User: The target is a sigma-70 family RNA polymerase sigma factor from the Terrabacteria group.

Target sequence: MGVRLPAFQTLVDAHWRDVARLAHALAGPVDGDDVAQQAWTQALAAYPSLRSSTNLRGWLLTITHRCAMDVHRGRARRAVPHDDPAALTSGPAAPAADATLPDGPLWSSVAALPPRQREAVVLKYVADLDHPTIAAALGTSPAMSRRLVSDALATLRKDLP

Starting minibinder: MEKEFEKLFKEVEKAFKKIKPKDKEAYYKVFREFMRKLSEISGGDLKIMLKQFLKYRKLYKKYLR

The two are predicted to dock like this:
């Protein structure tokens, strides 16, 4: 008939740390708690309609990323200007200097990356997502996702002591 | 059922107030327990859980904005 989903509390129990960690990595300590709770709100609303249980973690963390971007951009999650590519590269670059990451000089350098590179590397290494999932979250291709991560790592290597 | 949710909201607010600044692990544990009790009171009904979670966020936005 349909796909049986586990009880929603099973999802919370399994992934509450991952959702919180990603929310804080993307939105900082001031906004991270609100982003995490928004992600759980949207997950609650969407869960009854979900048609597959094969990657619930990826699904949750994709929602979390979307919520973090909504906090930074307000309406921008829906308004990708497709007739002005320069607007995408110059979009609301989060001035992530105030986004306090939990650890060390590496995460300070991550906060300073160009927005798409920062998102890609956080999704890859904080959320542990594969490139196809990252690409879907960013509205791009797996090849571009790999390039964004590669470019981010190259920049981070230059900034590390 | 409504009175049970109100009691839960007050218990959760009290628990959040006890959390030391920067103790994010304690924050996440309180949140996990909040969701668990929300599920228990609602009998796992996702629409009820969503409604009450939104109500809590609206009432206590200073802790959850």
């Amino acid at each position: 008939m349909g796909v049986r989903l586990p009880a929603f509390q099973t999802l919370v129990d399994a992934h509450w740390r991952d959702v919180a960690r990603l929310a804080h990595a993307l939105a900082g300590p001031v906004d991270g708690d609100d982003v995490a709770q928004q992600a759980w709100t949207q997950a609650l609303a969407a869960y009854p309609s979900l048609r597959s249980s094969t990657n619930l973690r990826g699904w949750l963390l994709t929602i979390t990323h979307r919520c973090a971007m909504d906090v930074h951009r307000g309406r921008a999650r829906r308004a990708v200007p497709h007739d002005d590519p320069a607007a995408l590269t110059s979009g609301p670059a989060a001035p992530a200097a105030d986004a306090t990451l939990p650890d060390g000089p590496l995460w300070s350098s991550v906060a300073a990356l160009p927005p798409r590179q920062r998102e890609a590397v956080v999704l890859k290494y904080v959320a542990d997502l594969d490139h196809p999932t990252i690409a879907a979250a960013l509205g791009t291709s797996p090849a571009m996702s790999r390039r964004l991560v590669s470019d981010a790592l190259a920049t981070l290597r230059k900034d590390l002591p | 059922m409504e009175k049970e949710f109100e009691k839960l909201f007050k218990e959760v607010e009290k628990a959040f107030k006890k959390i030391k600044p920067k103790d994010k692990e304690a924050y996440y544990k309180v949140f996990r327990e909040f969701m668990r009790k929300l599920s228990e009171i609602s009998g796992g009904d996702l629409k009820i859980m969503l409604k009450q979670f939104l109500k809590y966020r609206k009432l206590y936005k200073k802790y959850l904005r």

Expert: Every structure and outcome here reflects a model's prediction of the interface rather than an experiment.

User: In the binder's second helix, R36 touches target Q9 and forms a backbone hydrogen bond with it. In the third, L50 rests against target T41, L44 and A45. What does R36→F/L50→F do?

Expert: Predicted affinity falls sharply. The variant cannot be placed reliably, so its contacts are unknown, and either replacement could be responsible.

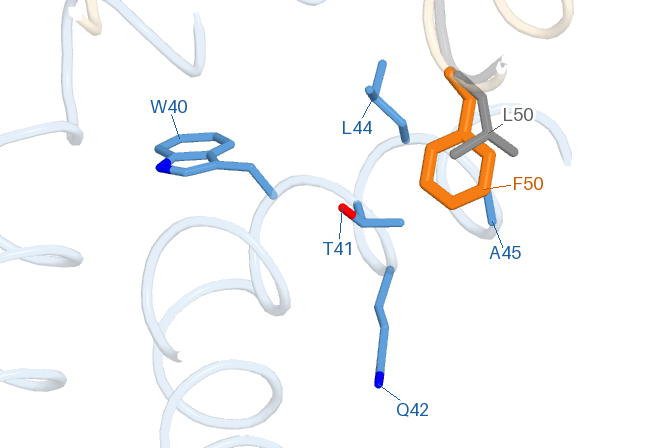
L50→F, overlaid on the parent's pose near target T41, L44 and A45, with the old side chain gray, the new one orange and target residues blue. The close-ups each come from a single predicted structure, whose polar contacts are dashed; the text goes by what most predictions agree on, which may be fewer bonds.

User: M35, in the second helix, lies against target F8 and V12. How about M35→Y?

Expert: This is expected to be a much weaker binder, again with no trustworthy placement. A rigid ring may not fit where flexible methionine does.

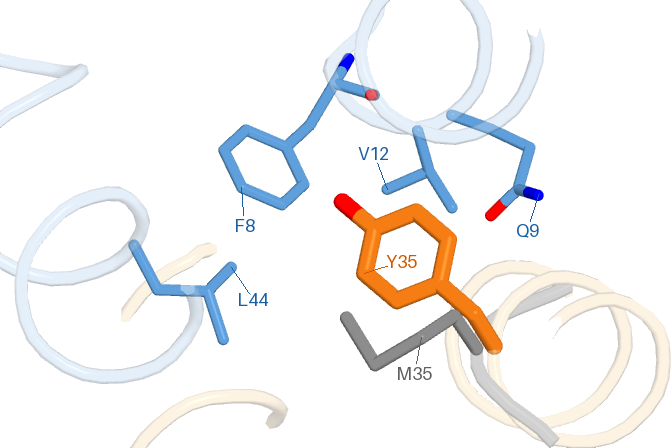
M35→Y, overlaid on the parent's pose near target F8, Q9, V12 and L44.

User: F53, in the third helix, covers target Q37, W40, T41 and L44. What about F53→Q?

Expert: Predicted affinity increases, making this the parent sequence. Q53 still touches target T41 and L44, and hydrogen bonds to T41 and the Q37 backbone, which probably suits this partly polar patch. Binder Y60 also gains contact with target D33 and Q37, while binder Y27 loses it.

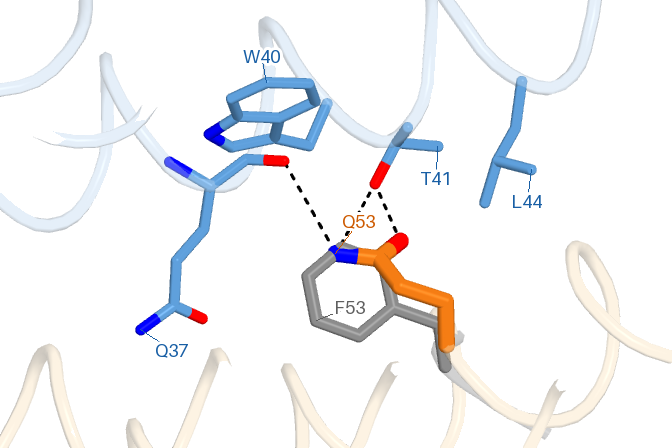
F53→Q beside target Q37, W40, T41 and L44.

User: K22 sits in a binder loop with no steady target contact. What happens with K22→S?

Expert: The variant is predicted to bind more tightly and becomes the parent sequence. S22 has no steady contact either, so the interface does not explain the gain. Serine might favor the loop's shape.

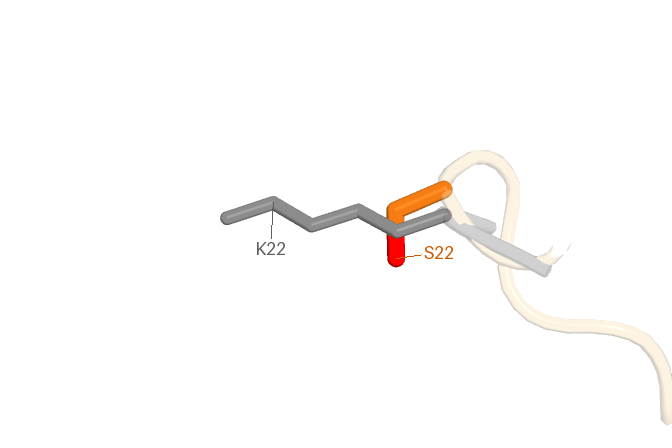
K22→S, with no target residue close enough to draw.

User: Y56, in the third helix, only grazes target Q37. And Y56→T?

Expert: That is expected to reduce affinity greatly. T56 has no steady target contact, and binder E25 and Y28 pick up new ones. The lost contact seems too small a cause; the ring may support the binder's own fold.

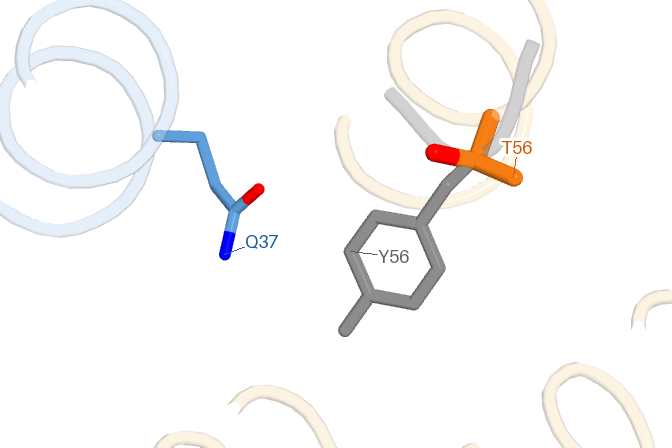
Y56→T near target Q37.

User: In that helix, L46 touches target F8, Y47 and P48, while Q53 hydrogen bonds to target Q37 and T41 and touches L44. What about L46→E/Q53→Y?

Expert: Predicted affinity rises, and both replacements enter the parent sequence. E46 lies against target L44, Y47 and P48, and Y53 spans target Q37, W40, T41 and L44. Binder F31 gains target V12, while binder M35 loses F8. Tyrosine offers a broad ring and glutamate may tolerate an exposed edge, but their effects cannot be separated.

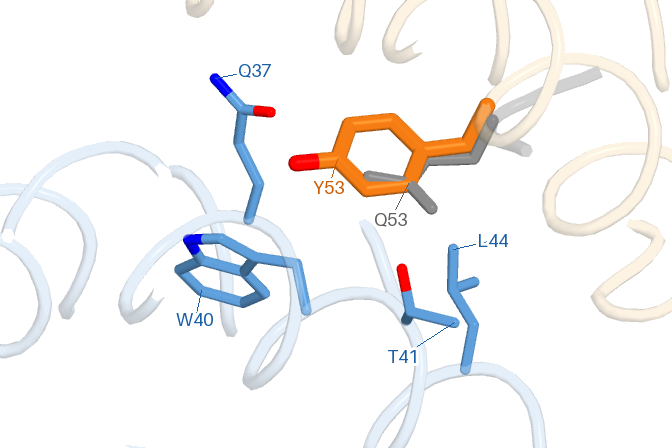
Q53→Y beside target Q37, W40, T41 and L44.

User: The binder's terminal R65 forms a salt bridge with target D34. What does R65→A do?

Expert: Predicted affinity hardly moves, so the parent sequence stays. A65 makes no steady contact, suggesting that this charge pair at the chain's end contributes little.

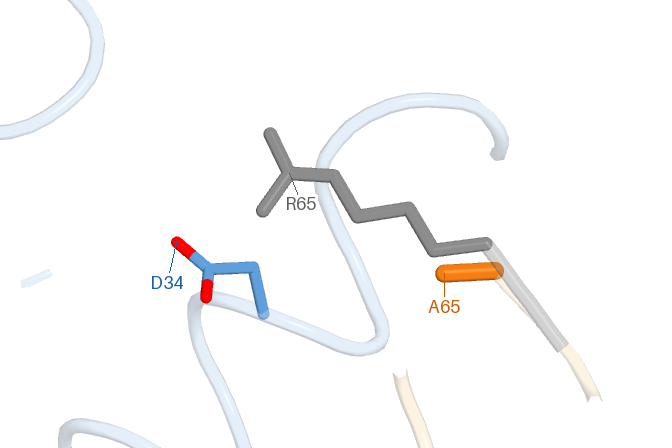
R65→A near target D34.

User: Y27, in the second helix, hydrogen bonds to target Q37. How does Y27→L fare?

Expert: It is predicted to bind about as tightly as the parent sequence. L27 just brushes target D33, and binder R65 loses its salt bridge. The hydrogen bond appears dispensable.

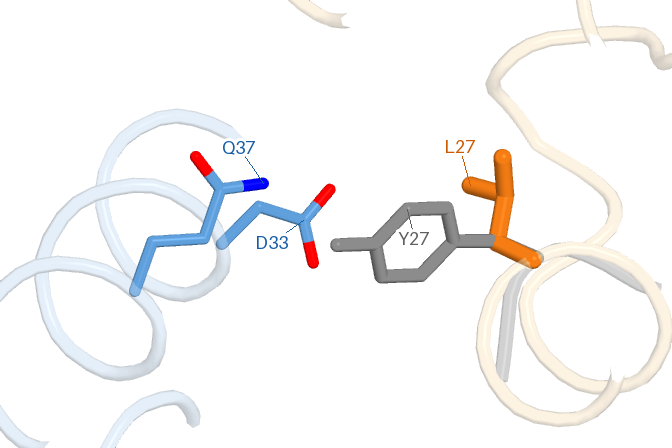
Y27→L near target D33 and Q37.

User: R32, in the same helix, leans on target W16. What about R32→Y?

Expert: Predicted affinity decreases steeply, although Y32 touches target V12, D13 and W16 and hydrogen bonds to D13. Binder Y28 loses its hydrogen bond to target D33, and binder F31 leaves target V12. Arginine's flexibility and positive charge may better suit a spot between a tryptophan and an aspartate.

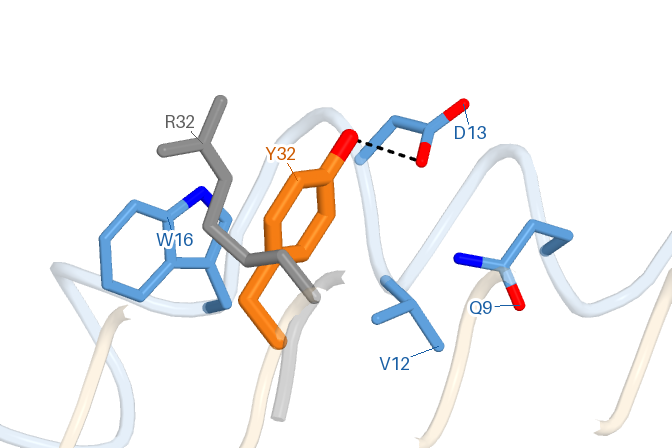
R32→Y beside target Q9, V12, D13 and W16.

User: Binder L50 still meets target T41, L44 and A45. What does L50→F do alone?

Expert: The variant is expected to be a far weaker binder. F50 touches the same residues, but binder Y53 loses target Q37 and binder Y60 loses its hydrogen bond to target D33. The bulky ring may displace the third helix.

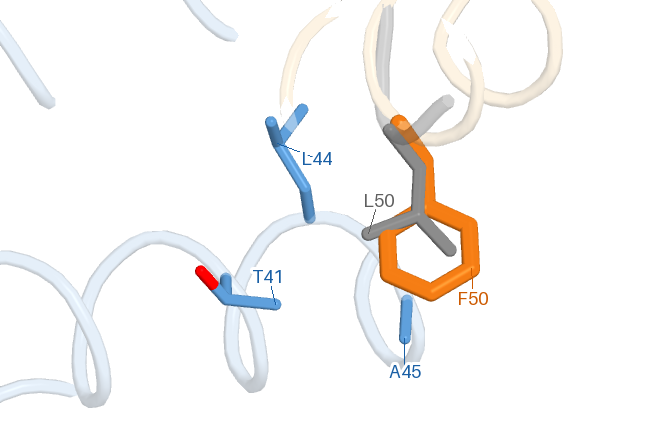
L50→F near target T41, L44 and A45, with the old binder overlaid on the new pose.

User: Binder R36 now forms a salt bridge with target D13, and binder Y53 covers target Q37, W40, T41 and L44. What about R36→H/Y53→H?

Expert: Predicted affinity is essentially level, and neither replacement is kept. H36 only skims target Q9, while H53 retains tyrosine's contacts and hydrogen bonds to target T41. Either both are tolerated or their effects offset each other.

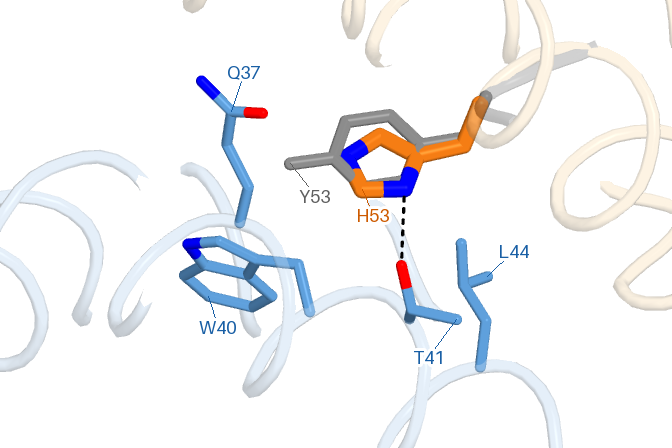
Y53→H beside target Q37, W40, T41 and L44.

User: Y28, in the second helix, rests on target W16 and A20 and hydrogen bonds to D33. And Y28→H?

Expert: No real change in affinity is expected. H28 keeps only target W16, so a ring against that tryptophan may be enough.

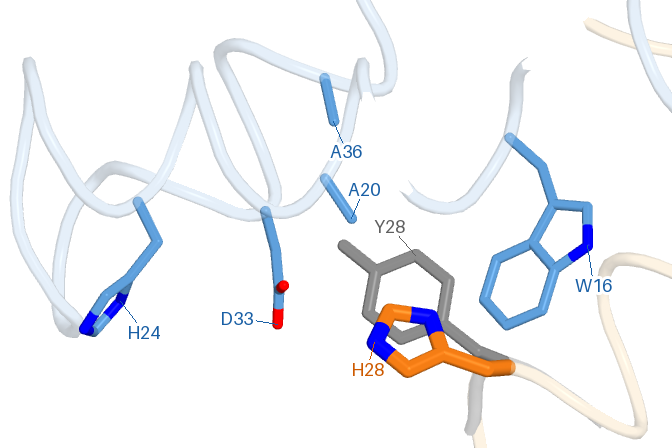
Y28→H near target W16, A20, H24, D33 and A36.

User: Along the third helix, Y53 covers its patch around target W40, and Y60 touches target D33 and Q37, hydrogen bonding to D33. What does Y53→F/Y60→K do?

Expert: The pair is predicted to bind much like the parent sequence, which stays. F53 keeps the same contacts, K60 touches only target Q37, and binder R65 loses its salt bridge. Neither hydroxyl seems essential in this combination.

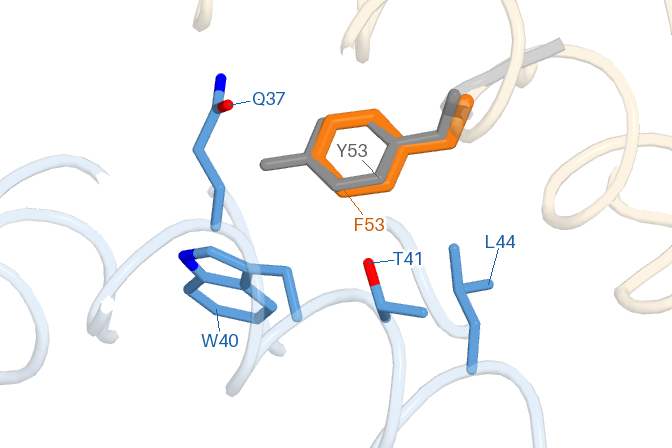
Y53→F beside target Q37, W40, T41 and L44.

User: Back at binder L50, against target T41, L44 and A45, what about L50→N?

Expert: Predicted affinity holds steady. N50 touches target T41 and L44 and hydrogen bonds to the T41 backbone. Being close to leucine in size, it may fit while trading nonpolar contact for that bond.

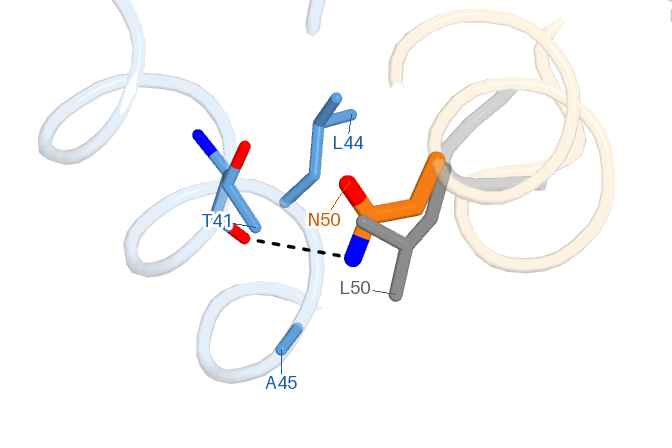
L50→N beside target T41, L44 and A45.

User: And L50→H, facing those same target residues?

Expert: This too is expected to leave affinity about the same. H50 keeps all of leucine's contacts. Its ring is smaller and more polar than phenylalanine's, which may be why it is tolerated.

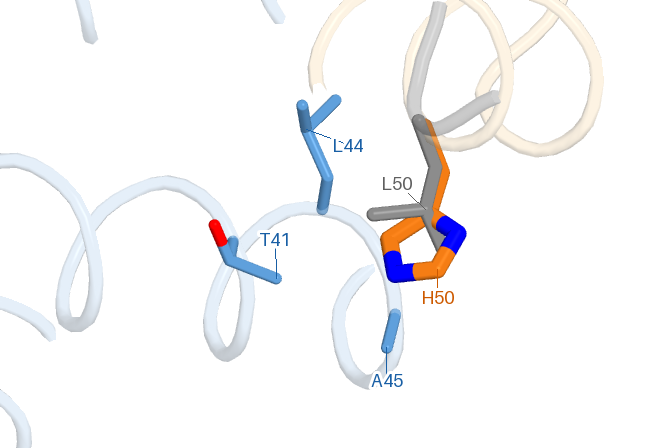
L50→H beside target T41, L44 and A45.

User: Binder M35 now touches just target V12. How does M35→L fare?

Expert: It is predicted to bind much more weakly. L35 reaches target V12 and W40, but binder F31, L50 and Y53 lose target V12, T41 and L44, respectively. Taken with the tyrosine result, this suggests the site needs a slim, unbranched side chain.

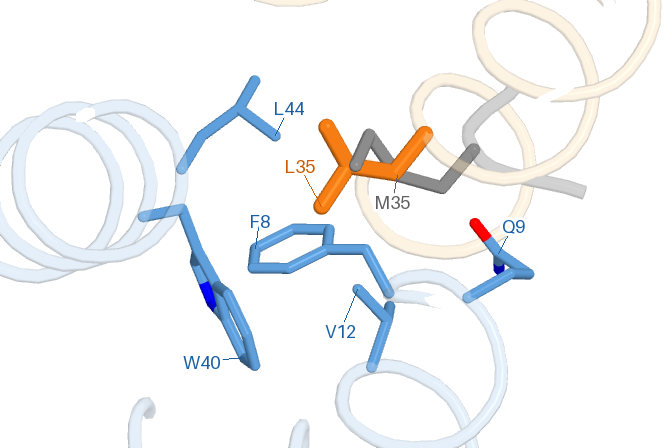
M35→L near target F8, Q9, V12, W40 and L44.

User: Binder Y60 lies against target D33 and Q37 and hydrogen bonds to D33. What about Y60→N?

Expert: Predicted affinity falls a long way. N60 makes no steady target contact, and binder L50 and Y53 lose target T41 and Q37, respectively. Since lysine still reaches Q37 and is tolerated alongside Y53→F, length probably matters here.

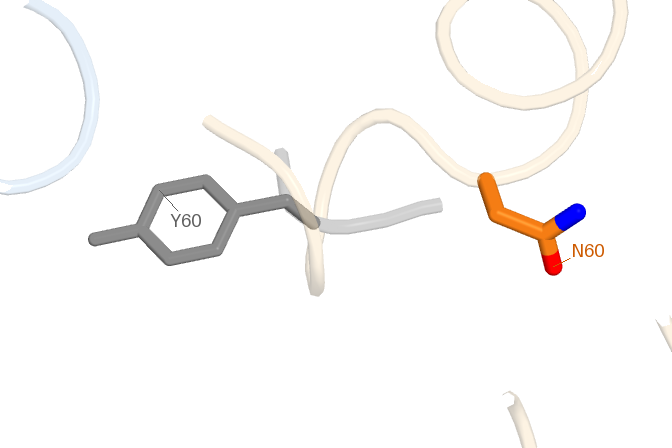
Y60→N, with the old binder overlaid on the new pose and no target residue close enough to draw.

User: L54, in the third helix, makes only faint contact with target T41. What does L54→Y do?

Expert: The replacement is expected to reduce affinity substantially. Y54 meets target T41 more fully, but binder Y53 loses target W40, and binder F31 and S39 lose target V12 and Q9. The added bulk may disturb how both helices sit.

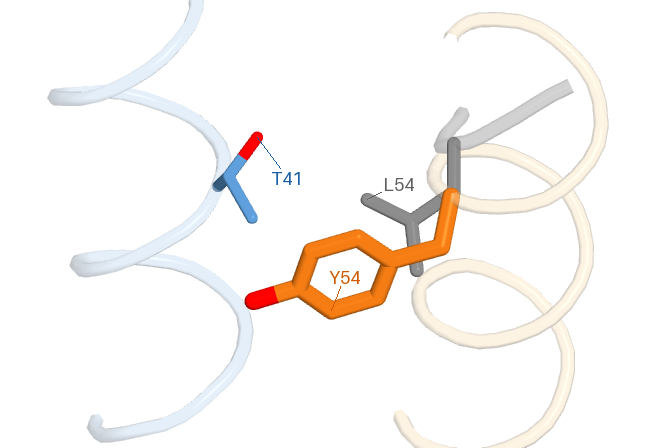
L54→Y beside target T41.

User: F31, in the second helix, touches target V12 and W40, and binder Y53 covers target Q37, W40, T41 and L44. What about F31→M/Y53→F?

Expert: Predicted affinity decreases markedly. M31 touches only target Q37, and F53 only Q37 and T41, so both leave W40. Binder R57 also loses hydrogen bonds to target Q38 and T41. Because Y53→F is tolerated alongside Y60→K, losing the F31 ring is the likelier cause, though it is never tested alone.

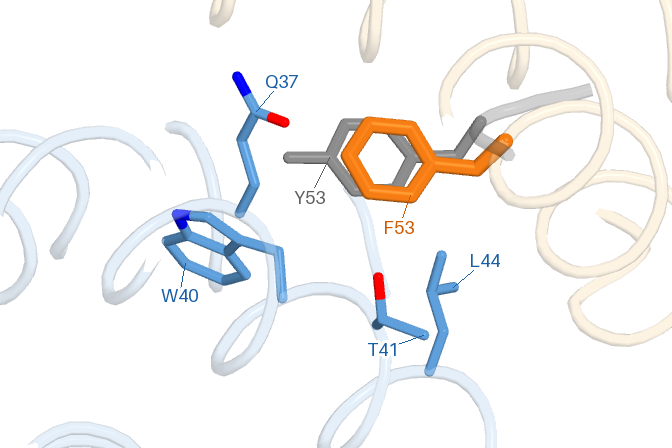
Y53→F near target Q37, W40, T41 and L44.

User: Which design is best overall?

Expert: The one carrying K22→S/L46→E/F53→Y relative to the start. It is expected to be a much stronger binder than the starting design, and its interface is modelled with confidence.

Final sequence: MEKEFEKLFKEVEKAFKKIKPSDKEAYYKVFREFMRKLSEISGGDEKIMLKQYLKYRKLYKKYLR

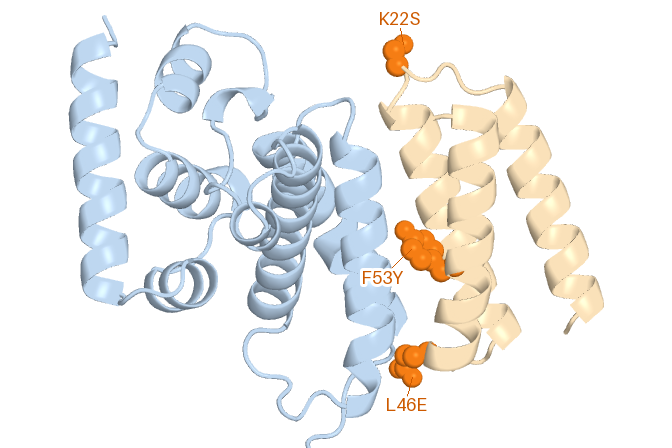
The final complex, with the target pale blue, the binder pale orange and side chains that differ from the start as orange spheres.

User: What does this target want from a binder?

Expert: The predictions favor two helices covering the surface around target V12, W16, Q37, W40, T41 and L44. On the binder's second helix, they favor flexible methionine at 35 against target V12, arginine at 32 against target W16, and probably an aromatic ring at 31 against target V12 and W40.

On the third helix, binder position 53 suits a ring or a hydrogen-bonding side chain facing target Q37 and T41, with tyrosine in the best design alongside E46. Binder position 50 accepts a medium-sized residue, polar or not, and 60 seems to need one long enough to reach target Q37. Binder Y56 and S22 are favored despite little or no target contact, while 27, 28 and 65 tolerate the replacements tried.

The predictions disfavor large rings at binder positions 32, 35, 50 and 54, leucine at 35, and short side chains at 56 and 60. Extra contact at one position is a poor guide when neighboring residues lose theirs.